# Tuning a minibinder against a DUF488 protein

The target was a DUF488 domain-containing protein: MSEIRIKRVYDAPAGDDGYRVLVDRLWPRGISKERAVLDDWWKDIAPSPELRKWFGHEPERFAEFAEKYRAELSTGTAAPARMRDAAAHLGAGENVTLLYGAKDPKFNQAYVLRDWMGANMTKA

The starting minibinder was: QYYQFPENATVEEGIRKLRELLKDLAELIKEIAASGSPSESQSDQLAFLLDKIEITIRFLRSQ

The two are predicted to dock like this:
């Protein structure tokens, strides 16, 4: 069964990663195109620069960050196309792996995005 | 797996993607021009964008 996953962009690609998509606004430091092995780059789905700056990678702010980021996803214009892309790959039997640069495996935007996409894809 | 677009993607979706990629490329070129030369990271970004543009054009040509 195909699913949406998250993975640090610095971790080695795996055969079952499927469709590999970078979800940072900026290209991660120290990673070449050949090493990243990206199928797509969804810059426009990343948190706004203002929200990212406010969050400041502070774990105690994560709950409020997640709420605000979900609001950006729901009210912005980027998510419909990215949801369609994800759904098409999942429907073809391919996993979708959201790649991120942040060090924290839980308190990052990709974690929030995966959860949001999962909840909103079942509605579609 | 070399395709970016799903089998049911439309020409309109392909054109929208191409427009997006060209916008990203133009922004990157402006950054490079401001600094005078591309960084290693910017060279990787260029390579990625050019690869994606090629894939998108192949999709559009196949329609």
């Amino acid at each position: 069964m195909s699913e949406i996953r998250i993975k640090r962009v610095y971790d080695a690609p795996a055969g079952d990663d499927g469709y590999r998509v970078l979800v940072d606004r900026l290209w991660p430091r120290g990673i070449s195109k050949e090493r990243a092995v990206l199928d797509d780059w969804w810059k426009d789905i990343a948190p706004s620069p203002e929200l990212r700056k406010w969050f400041g990678h502070e774990p105690e702010r994560f709950a409020e960050f997640a709420e605000k980021y979900r609001a950006e996803l729901s009210t912005g214009t980027a998510a419909p196309a990215r949801m369609r892309d994800a759904a098409a790959h999942l429907g073809a039997g391919e996993n979708v792996t959201l790649l991120y640069g942040a060090k924290d495996p839980k308190f990052n935007q990709a974690y929030v995005l995966r959860d949001w996409m999962g909840a909103n894809m079942t509605k579609a | 797996q070399y395709y970016q677009f799903p089998e049911n993607a439309t020409v309109e979706e392909g054109i929208r993607k191409l427009r997006e990629l060209l916008k990203d490329l133009a922004e990157l070129i402006k950054e490079i021009a401001a600094s005078g030369s591309p960084s290693e990271s910017q060279s990787d970004q260029l390579a990625f964008l050019l690869d994606k543009i090629e894939i998108t054009i192949r999709f559009l040509r196949s329609q």

All structures and binding effects described here were predicted by computer, not measured at the bench.

## 1. Positions 1 and 2

Swapping binder glutamine 1 to serine and tyrosine 2 to asparagine was predicted to be beneficial, making this mutant the template for subsequent swaps. Neither original loop residue had a steady contact. Ser1 grazed target Val37 and Asp39, Asn2 stayed free, and binder Pro6 left target Ala88, none of which clearly explained the gain.

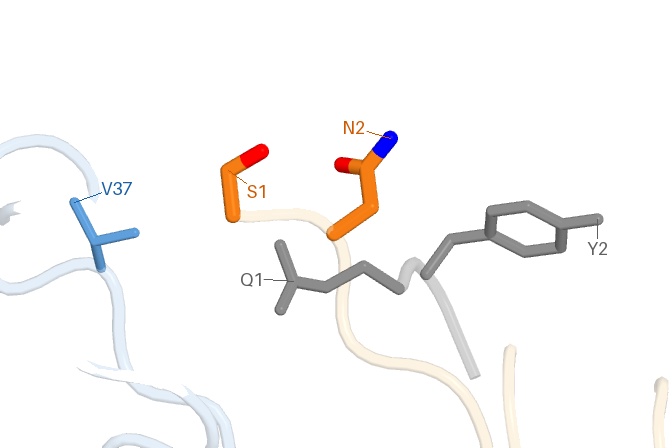
Glutamine 1 to serine and tyrosine 2 to asparagine (old side chains gray, new orange) with target Val37 (blue), the old binder overlaid on the new pose. Dashes in these pictures mark polar contacts in a single prediction; the text counts only contacts that most of the models share.

## 2. Positions 44 and 45

Aspartate 44 to arginine with glutamine 45 to tyrosine scored far below the template. In the binder's second helix, Asp44 had hydrogen-bonded to the backbone of target Lys33, while Gln45 lay against target Trp27 and Trp41. The mutant could not be placed reliably, perhaps because the larger side chains crowded this patch.

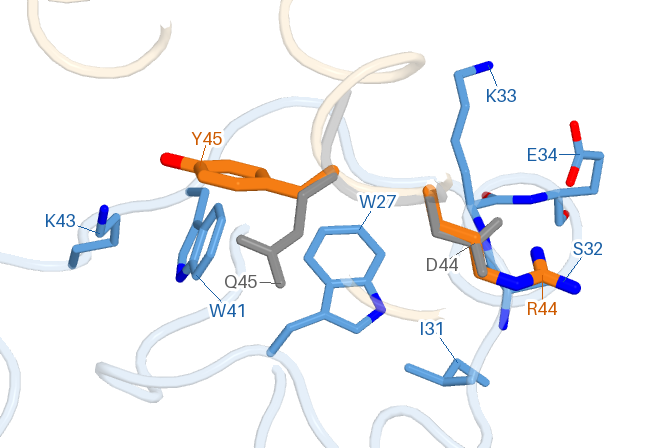
Aspartate 44 to arginine and glutamine 45 to tyrosine, overlaid on the template's pose, with target Trp27, Lys33 and Trp41.

## 3. Positions 3 and 17

With tyrosine 3 to leucine and lysine 17 to glutamate, the modelled interface deteriorated. Leu3 still touched target Asp39 but lost Tyr19. In the first helix, position 17 switched its salt bridge from target Asp40 to Arg82, apparently displacing binder Glu20, which lost that partner.

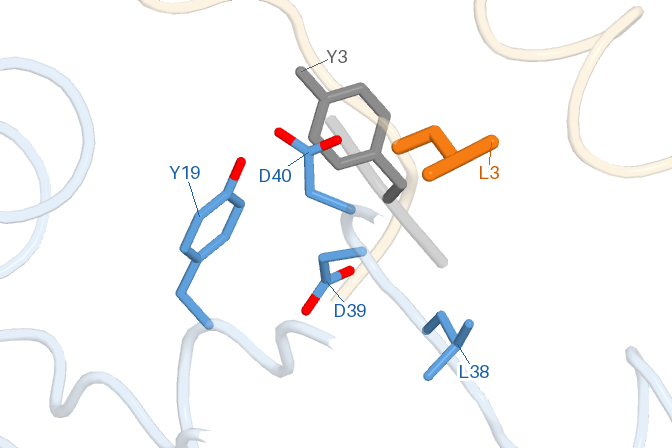
Tyrosine 3 to leucine, with target Tyr19 and Asp39.

## 4. Positions 1 and 3

Serine 1 to valine plus tyrosine 3 to asparagine was predicted to be neutral and was not kept. Val1 settled against target Val37, possibly offsetting the packing that position 3 lost with target Tyr19 and Asp39.

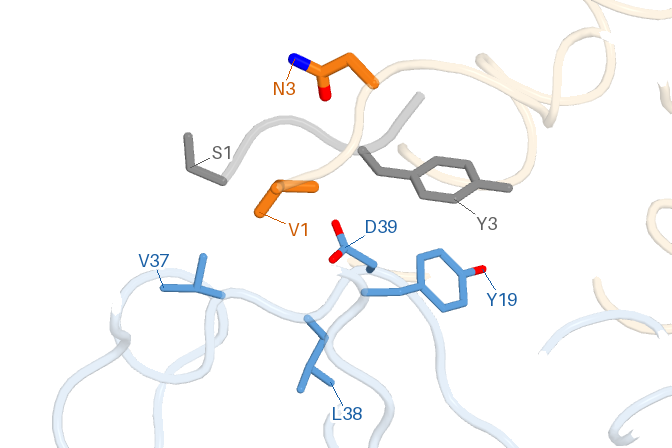
Serine 1 to valine and tyrosine 3 to asparagine, with target Tyr19, Val37 and Asp39.

## 5. Positions 24 and 52

Aspartate 24 to isoleucine and lysine 52 to serine gave a far poorer predicted binder, with no dependable placement. Asp24 had only brushed target Lys43, but Lys52 had rested on target Asp39 and hydrogen-bonded to its backbone. Serine was probably too short to do likewise.

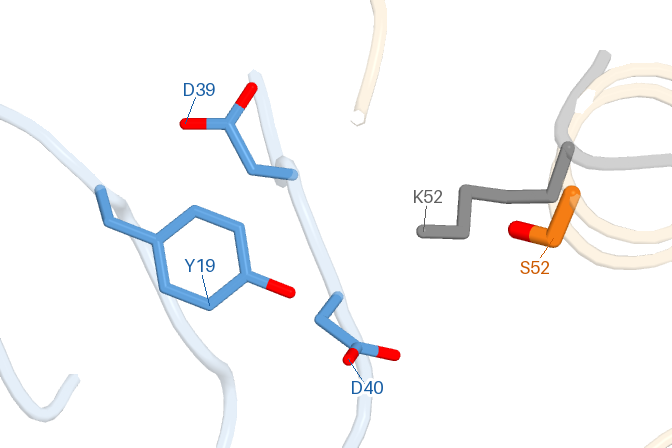
Lysine 52 to serine, with target Asp39 and Asp40.

## 6. Positions 6 and 52

Proline 6 to tyrosine with lysine 52 to tyrosine was predicted to be strongly deleterious, leaving the binding geometry uncertain. Pro6 had no steady contact in the template but may have stiffened its loop. Replacing Lys52 also removed a positive charge beside target Asp39.

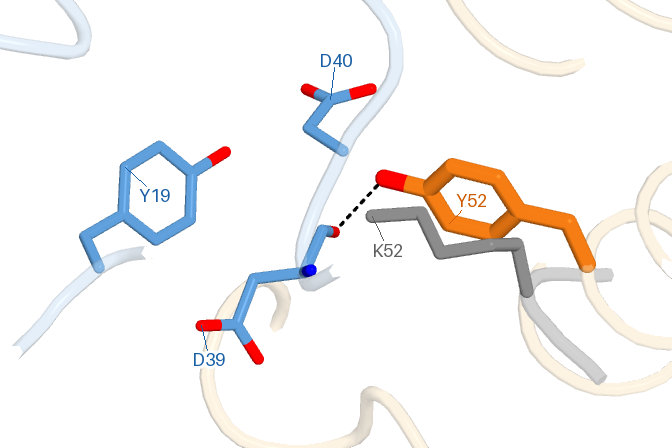
Lysine 52 to tyrosine, with target Tyr19, Asp39 and Asp40.

## 7. Positions 7 and 13

After glutamate 7 to proline and glutamate 13 to aspartate, the modelled interface improved greatly, and this mutant became the template. Neither glutamate had engaged the target steadily, nor did Asp13. Pro7, however, nestled against target Ala92, and binder Pro6 regained target Ala88. Proline restricts backbone motion, so the pair may have held the loop in a suitable shape.

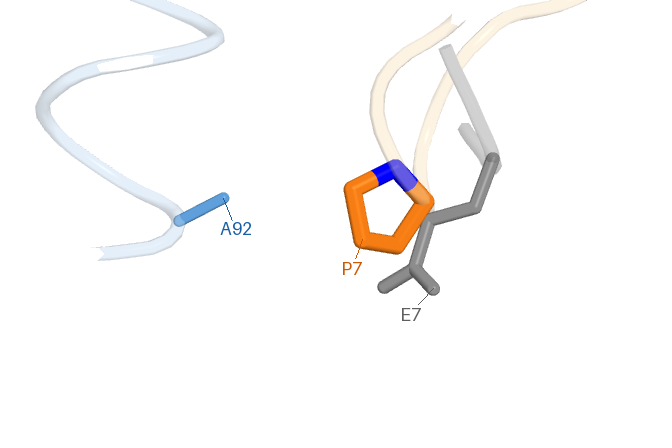
Glutamate 7 to proline, with target Ala92.

## 8. Position 7

Proline 7 to methionine was predicted to destabilize the complex. Contact with target Ala92 vanished, while binder Pro6 and Tyr3 lost target Ala88 and Tyr19, respectively. This lone swap suggested that proline helped organize the surrounding loop.

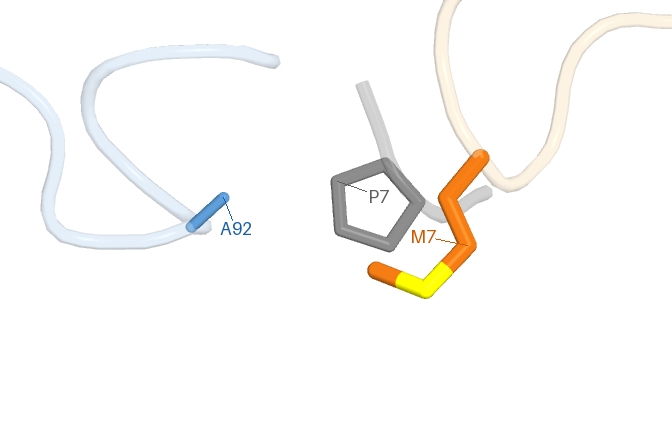
Proline 7 to methionine, with target Ala92.

## 9. Positions 45 and 51

Glutamine 45 to phenylalanine and aspartate 51 to glycine scored far below the template, and no trustworthy arrangement emerged. Phenylalanine may have fitted poorly where Gln45 met target Trp27 and Trp41. Glycine could not reproduce Asp51's salt bridge to target Lys33 and may also have loosened the helix.

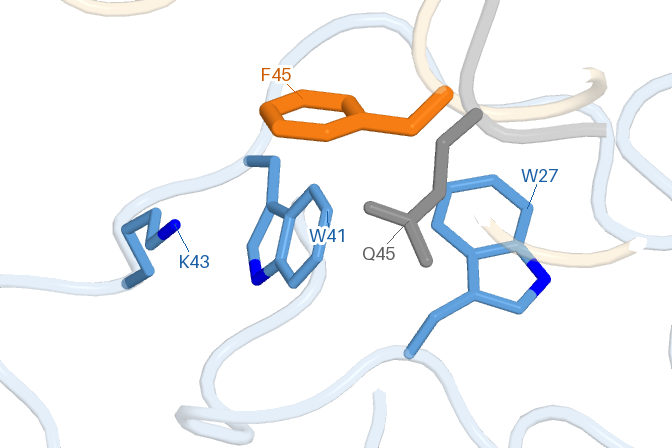
Glutamine 45 to phenylalanine, with target Trp27 and Trp41.

## 10. Positions 41 and 44

With serine 41 to phenylalanine and aspartate 44 to glutamate, the modelled interface deteriorated sharply. Ser41, in the second helix, had skimmed target Trp27, whereas Phe41 leaned on target Arg29. Glu44 preserved the aspartate's contacts, so suspicion fell on the bulky ring, although the contacts showed no clear cause.

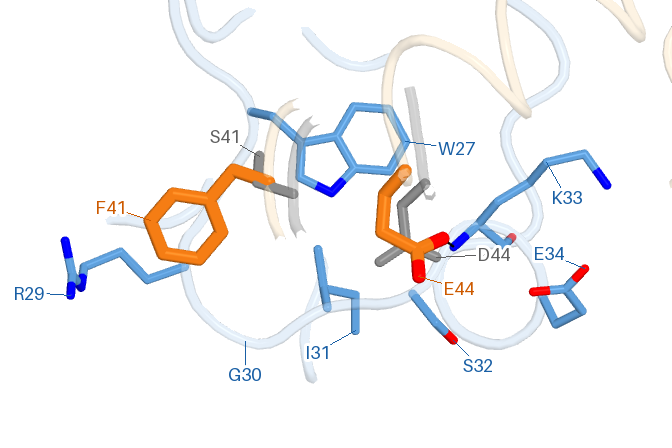
Serine 41 to phenylalanine and aspartate 44 to glutamate, with target Trp27, Arg29 and Lys33.

## 11. Position 3

Tyrosine 3 to histidine was predicted to stabilize the complex and joined the template. His3 retained the packing against target Gly18, Tyr19 and Asp39, gave up Glu94, and added backbone hydrogen bonds with target Asp39 and His89. The smaller ring may have let the loop settle into a better bonding position.

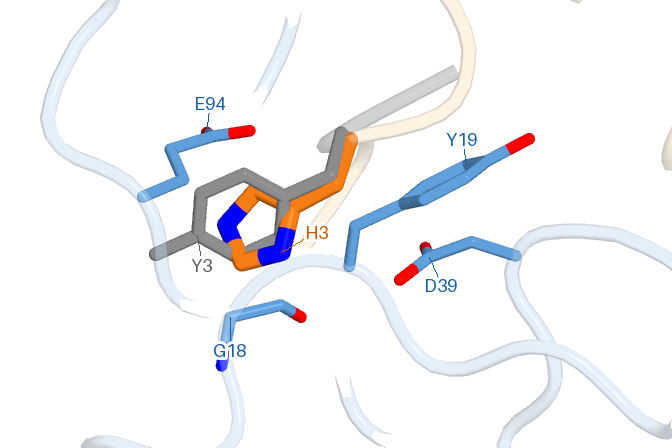
Tyrosine 3 to histidine, with target Gly18, Tyr19 and Asp39.

## 12. Positions 24 and 41

Aspartate 24 to tyrosine with serine 41 to isoleucine produced a much poorer predicted binder whose position was unresolved. Asp24 had by now formed a salt bridge with target Lys43, which tyrosine could not replace. Branched isoleucine may also have been awkward beside target Trp27.

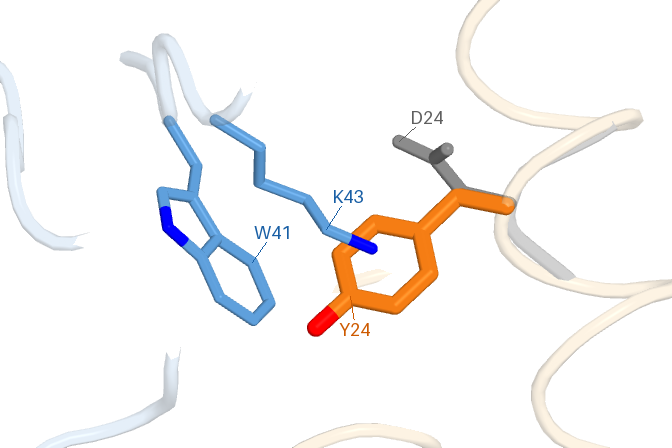
Aspartate 24 to tyrosine, overlaid on the template's pose, with target Trp41 and Lys43.

## 13. Positions 16 and 17

Arginine 16 to tryptophan and lysine 17 to arginine were together predicted to be highly deleterious. Trp16 removed a positive charge near target Arg84 and lay across target Asp44, Ala78, Ala81 and Arg82. Position 17 moved its salt bridge from target Asp40 to Asp85. The binder shifted, and His3 lost target Gly18, Tyr19 and its bond to Asp39, which may have outweighed the new packing.

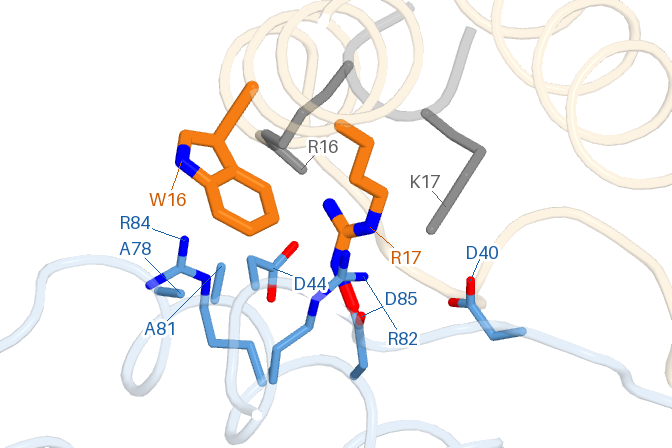
Arginine 16 to tryptophan and lysine 17 to arginine, with target Asp40, Arg82 and Asp85.

## 14. Positions 3 and 44

Histidine 3 to phenylalanine plus aspartate 44 to asparagine scored far below the template. Phe3 touched target Tyr19 and Asp39 but lacked histidine's backbone bonds, and binder Lys52 lost its bond to the backbone of target Leu38. Asn44 kept the aspartate's packing and hydrogen bond, though losing the charge may also have mattered.

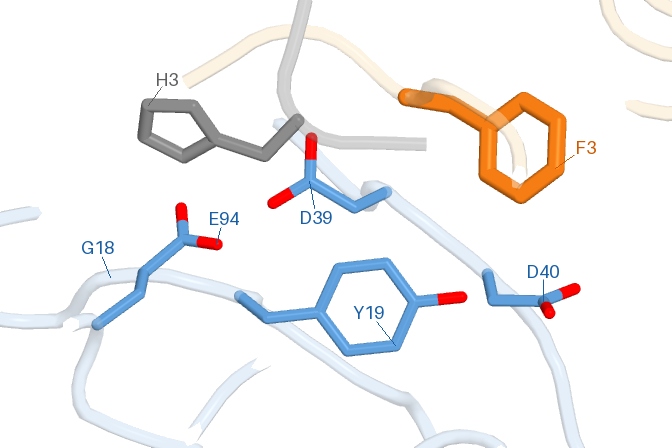
Histidine 3 to phenylalanine, with target Tyr19 and Asp39.

## 15. Position 20

Glutamate 20 to arginine left predicted binding about unchanged, and the template stayed. The salt bridge to target Arg82 gave way to one with Asp40, plus a bond to the backbone of target Trp41. Meanwhile, binder Gln4 replaced His3 against target Asp39. Gains and losses apparently cancelled.

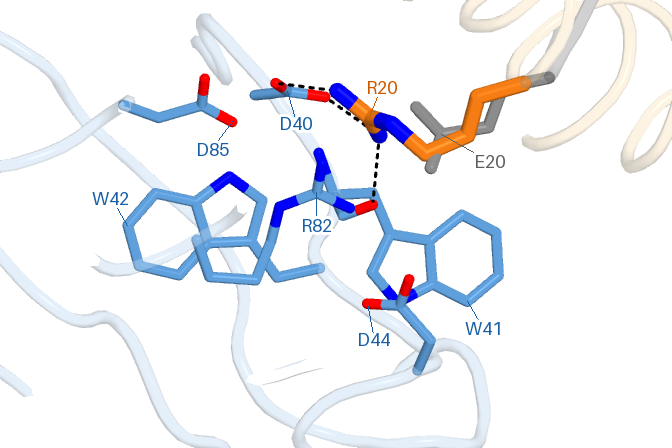
Glutamate 20 to arginine, with target Asp40, Trp41 and Arg82.

## 16. Positions 8 and 41

Asparagine 8 to isoleucine with serine 41 to aspartate was predicted to destabilize the complex severely. Asp41 reached target Trp27, Arg29 and the Gly30 backbone. However, position 8 lost its light touch on target Ala88, and binder His3 let go of target Tyr19 and Asp39, plausibly the greater cost.

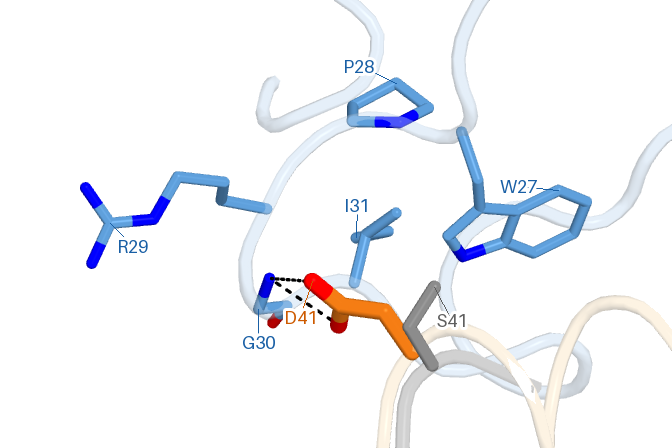
Serine 41 to aspartate, with target Trp27, Arg29 and Gly30.

## 17. Positions 3 and 44

Histidine 3 to arginine and aspartate 44 to glutamate scored about level with the template and were not retained. Arg3 preserved histidine's packing and backbone bonds and added a salt bridge to target Glu94, while Glu44 matched the aspartate's contacts. Keeping those bonds may have mattered more than keeping a ring.

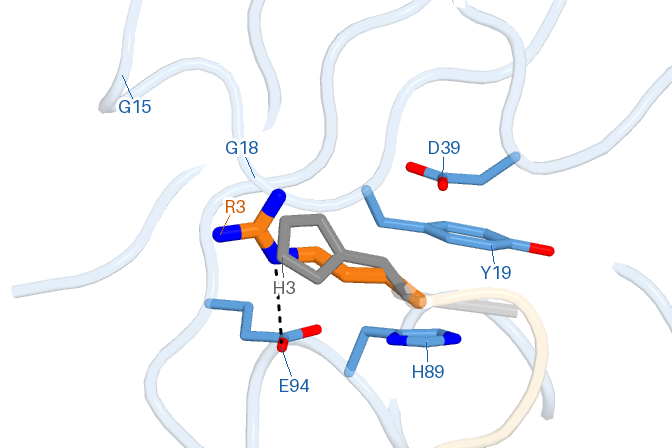
Histidine 3 to arginine, with target Asp39, His89 and Glu94.

## 18. Positions 3 and 41

Histidine 3 to asparagine with serine 41 to methionine made a poorer predicted binder. Asn3 only skirted histidine's site and formed none of its backbone bonds. Met41 added packing against target Trp27 and Arg29 without rescuing the mutant.

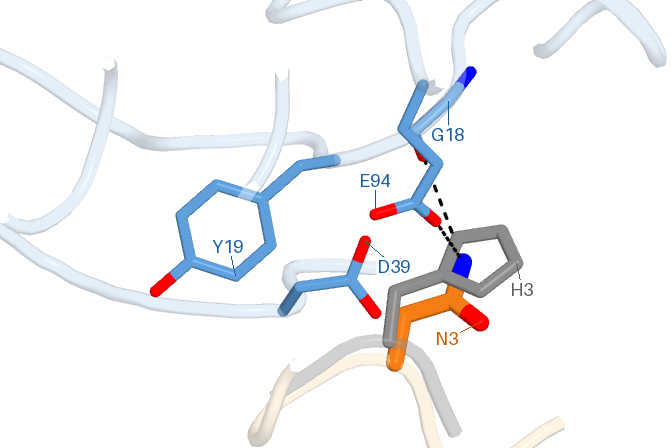
Histidine 3 to asparagine, with target Tyr19 and Asp39.

## 19. Position 20

Glutamate 20 to alanine was predicted to be deleterious. The salt bridge to target Arg82 dwindled to a glancing contact, and new links from binder Lys17 to target Tyr19 and Asp85 apparently did not compensate. Unlike arginine, alanine offered no alternative salt bridge of its own.

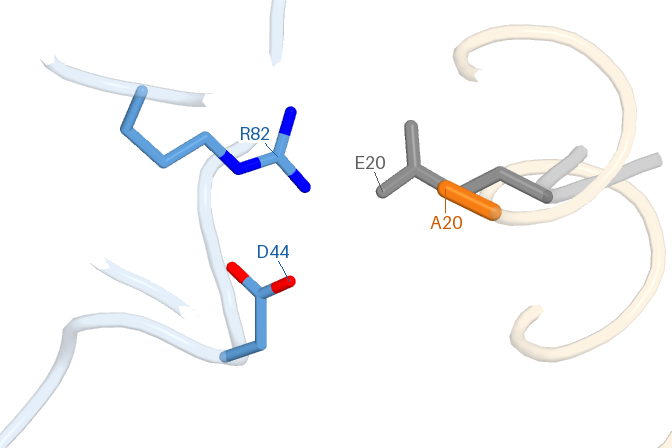
Glutamate 20 to alanine, with target Asp44 and Arg82.

## What the predictions favored

The best design was mutant 11, which scored far above the start and carried Ser1, Asn2, His3, Pro7 and Asp13: SNHQFPPNATVEDGIRKLRELLKDLAELIKEIAASGSPSESQSDQLAFLLDKIEITIRFLRSQ

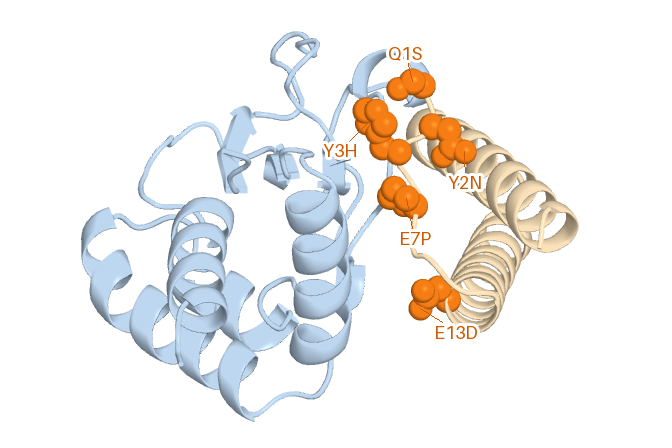
The final complex, with the target pale blue, the binder pale orange and side chains differing from the start as orange spheres.

In the binder's opening loop, the predictions favored histidine at position 3, packed against target Tyr19 and backbone-bonded to Asp39 and His89, with arginine apparently tolerated. Rigid prolines at 6 and 7 suited target Ala88, His89 and Ala92.

The first helix did best with complementary charges: Lys17 for target Asp40, Glu20 for target Arg82 and Asp24 for target Lys43. Position 20 accepted a long side chain of either charge but fared worse as alanine.

In the second helix, Gln45 and the never-varied aromatic Phe48 covered target Trp27 and Trp41. Acidic residues at 44 and 51 engaged target Lys33, and Lys52 reached target Leu38 and Asp39.

The predictions argued against aromatics at 16 or 45, anything larger than serine at 41, and replacing Lys52 or removing the negative charge at 24, 44 or 51. Those cautions all came from paired swaps, so no single change could be blamed with certainty.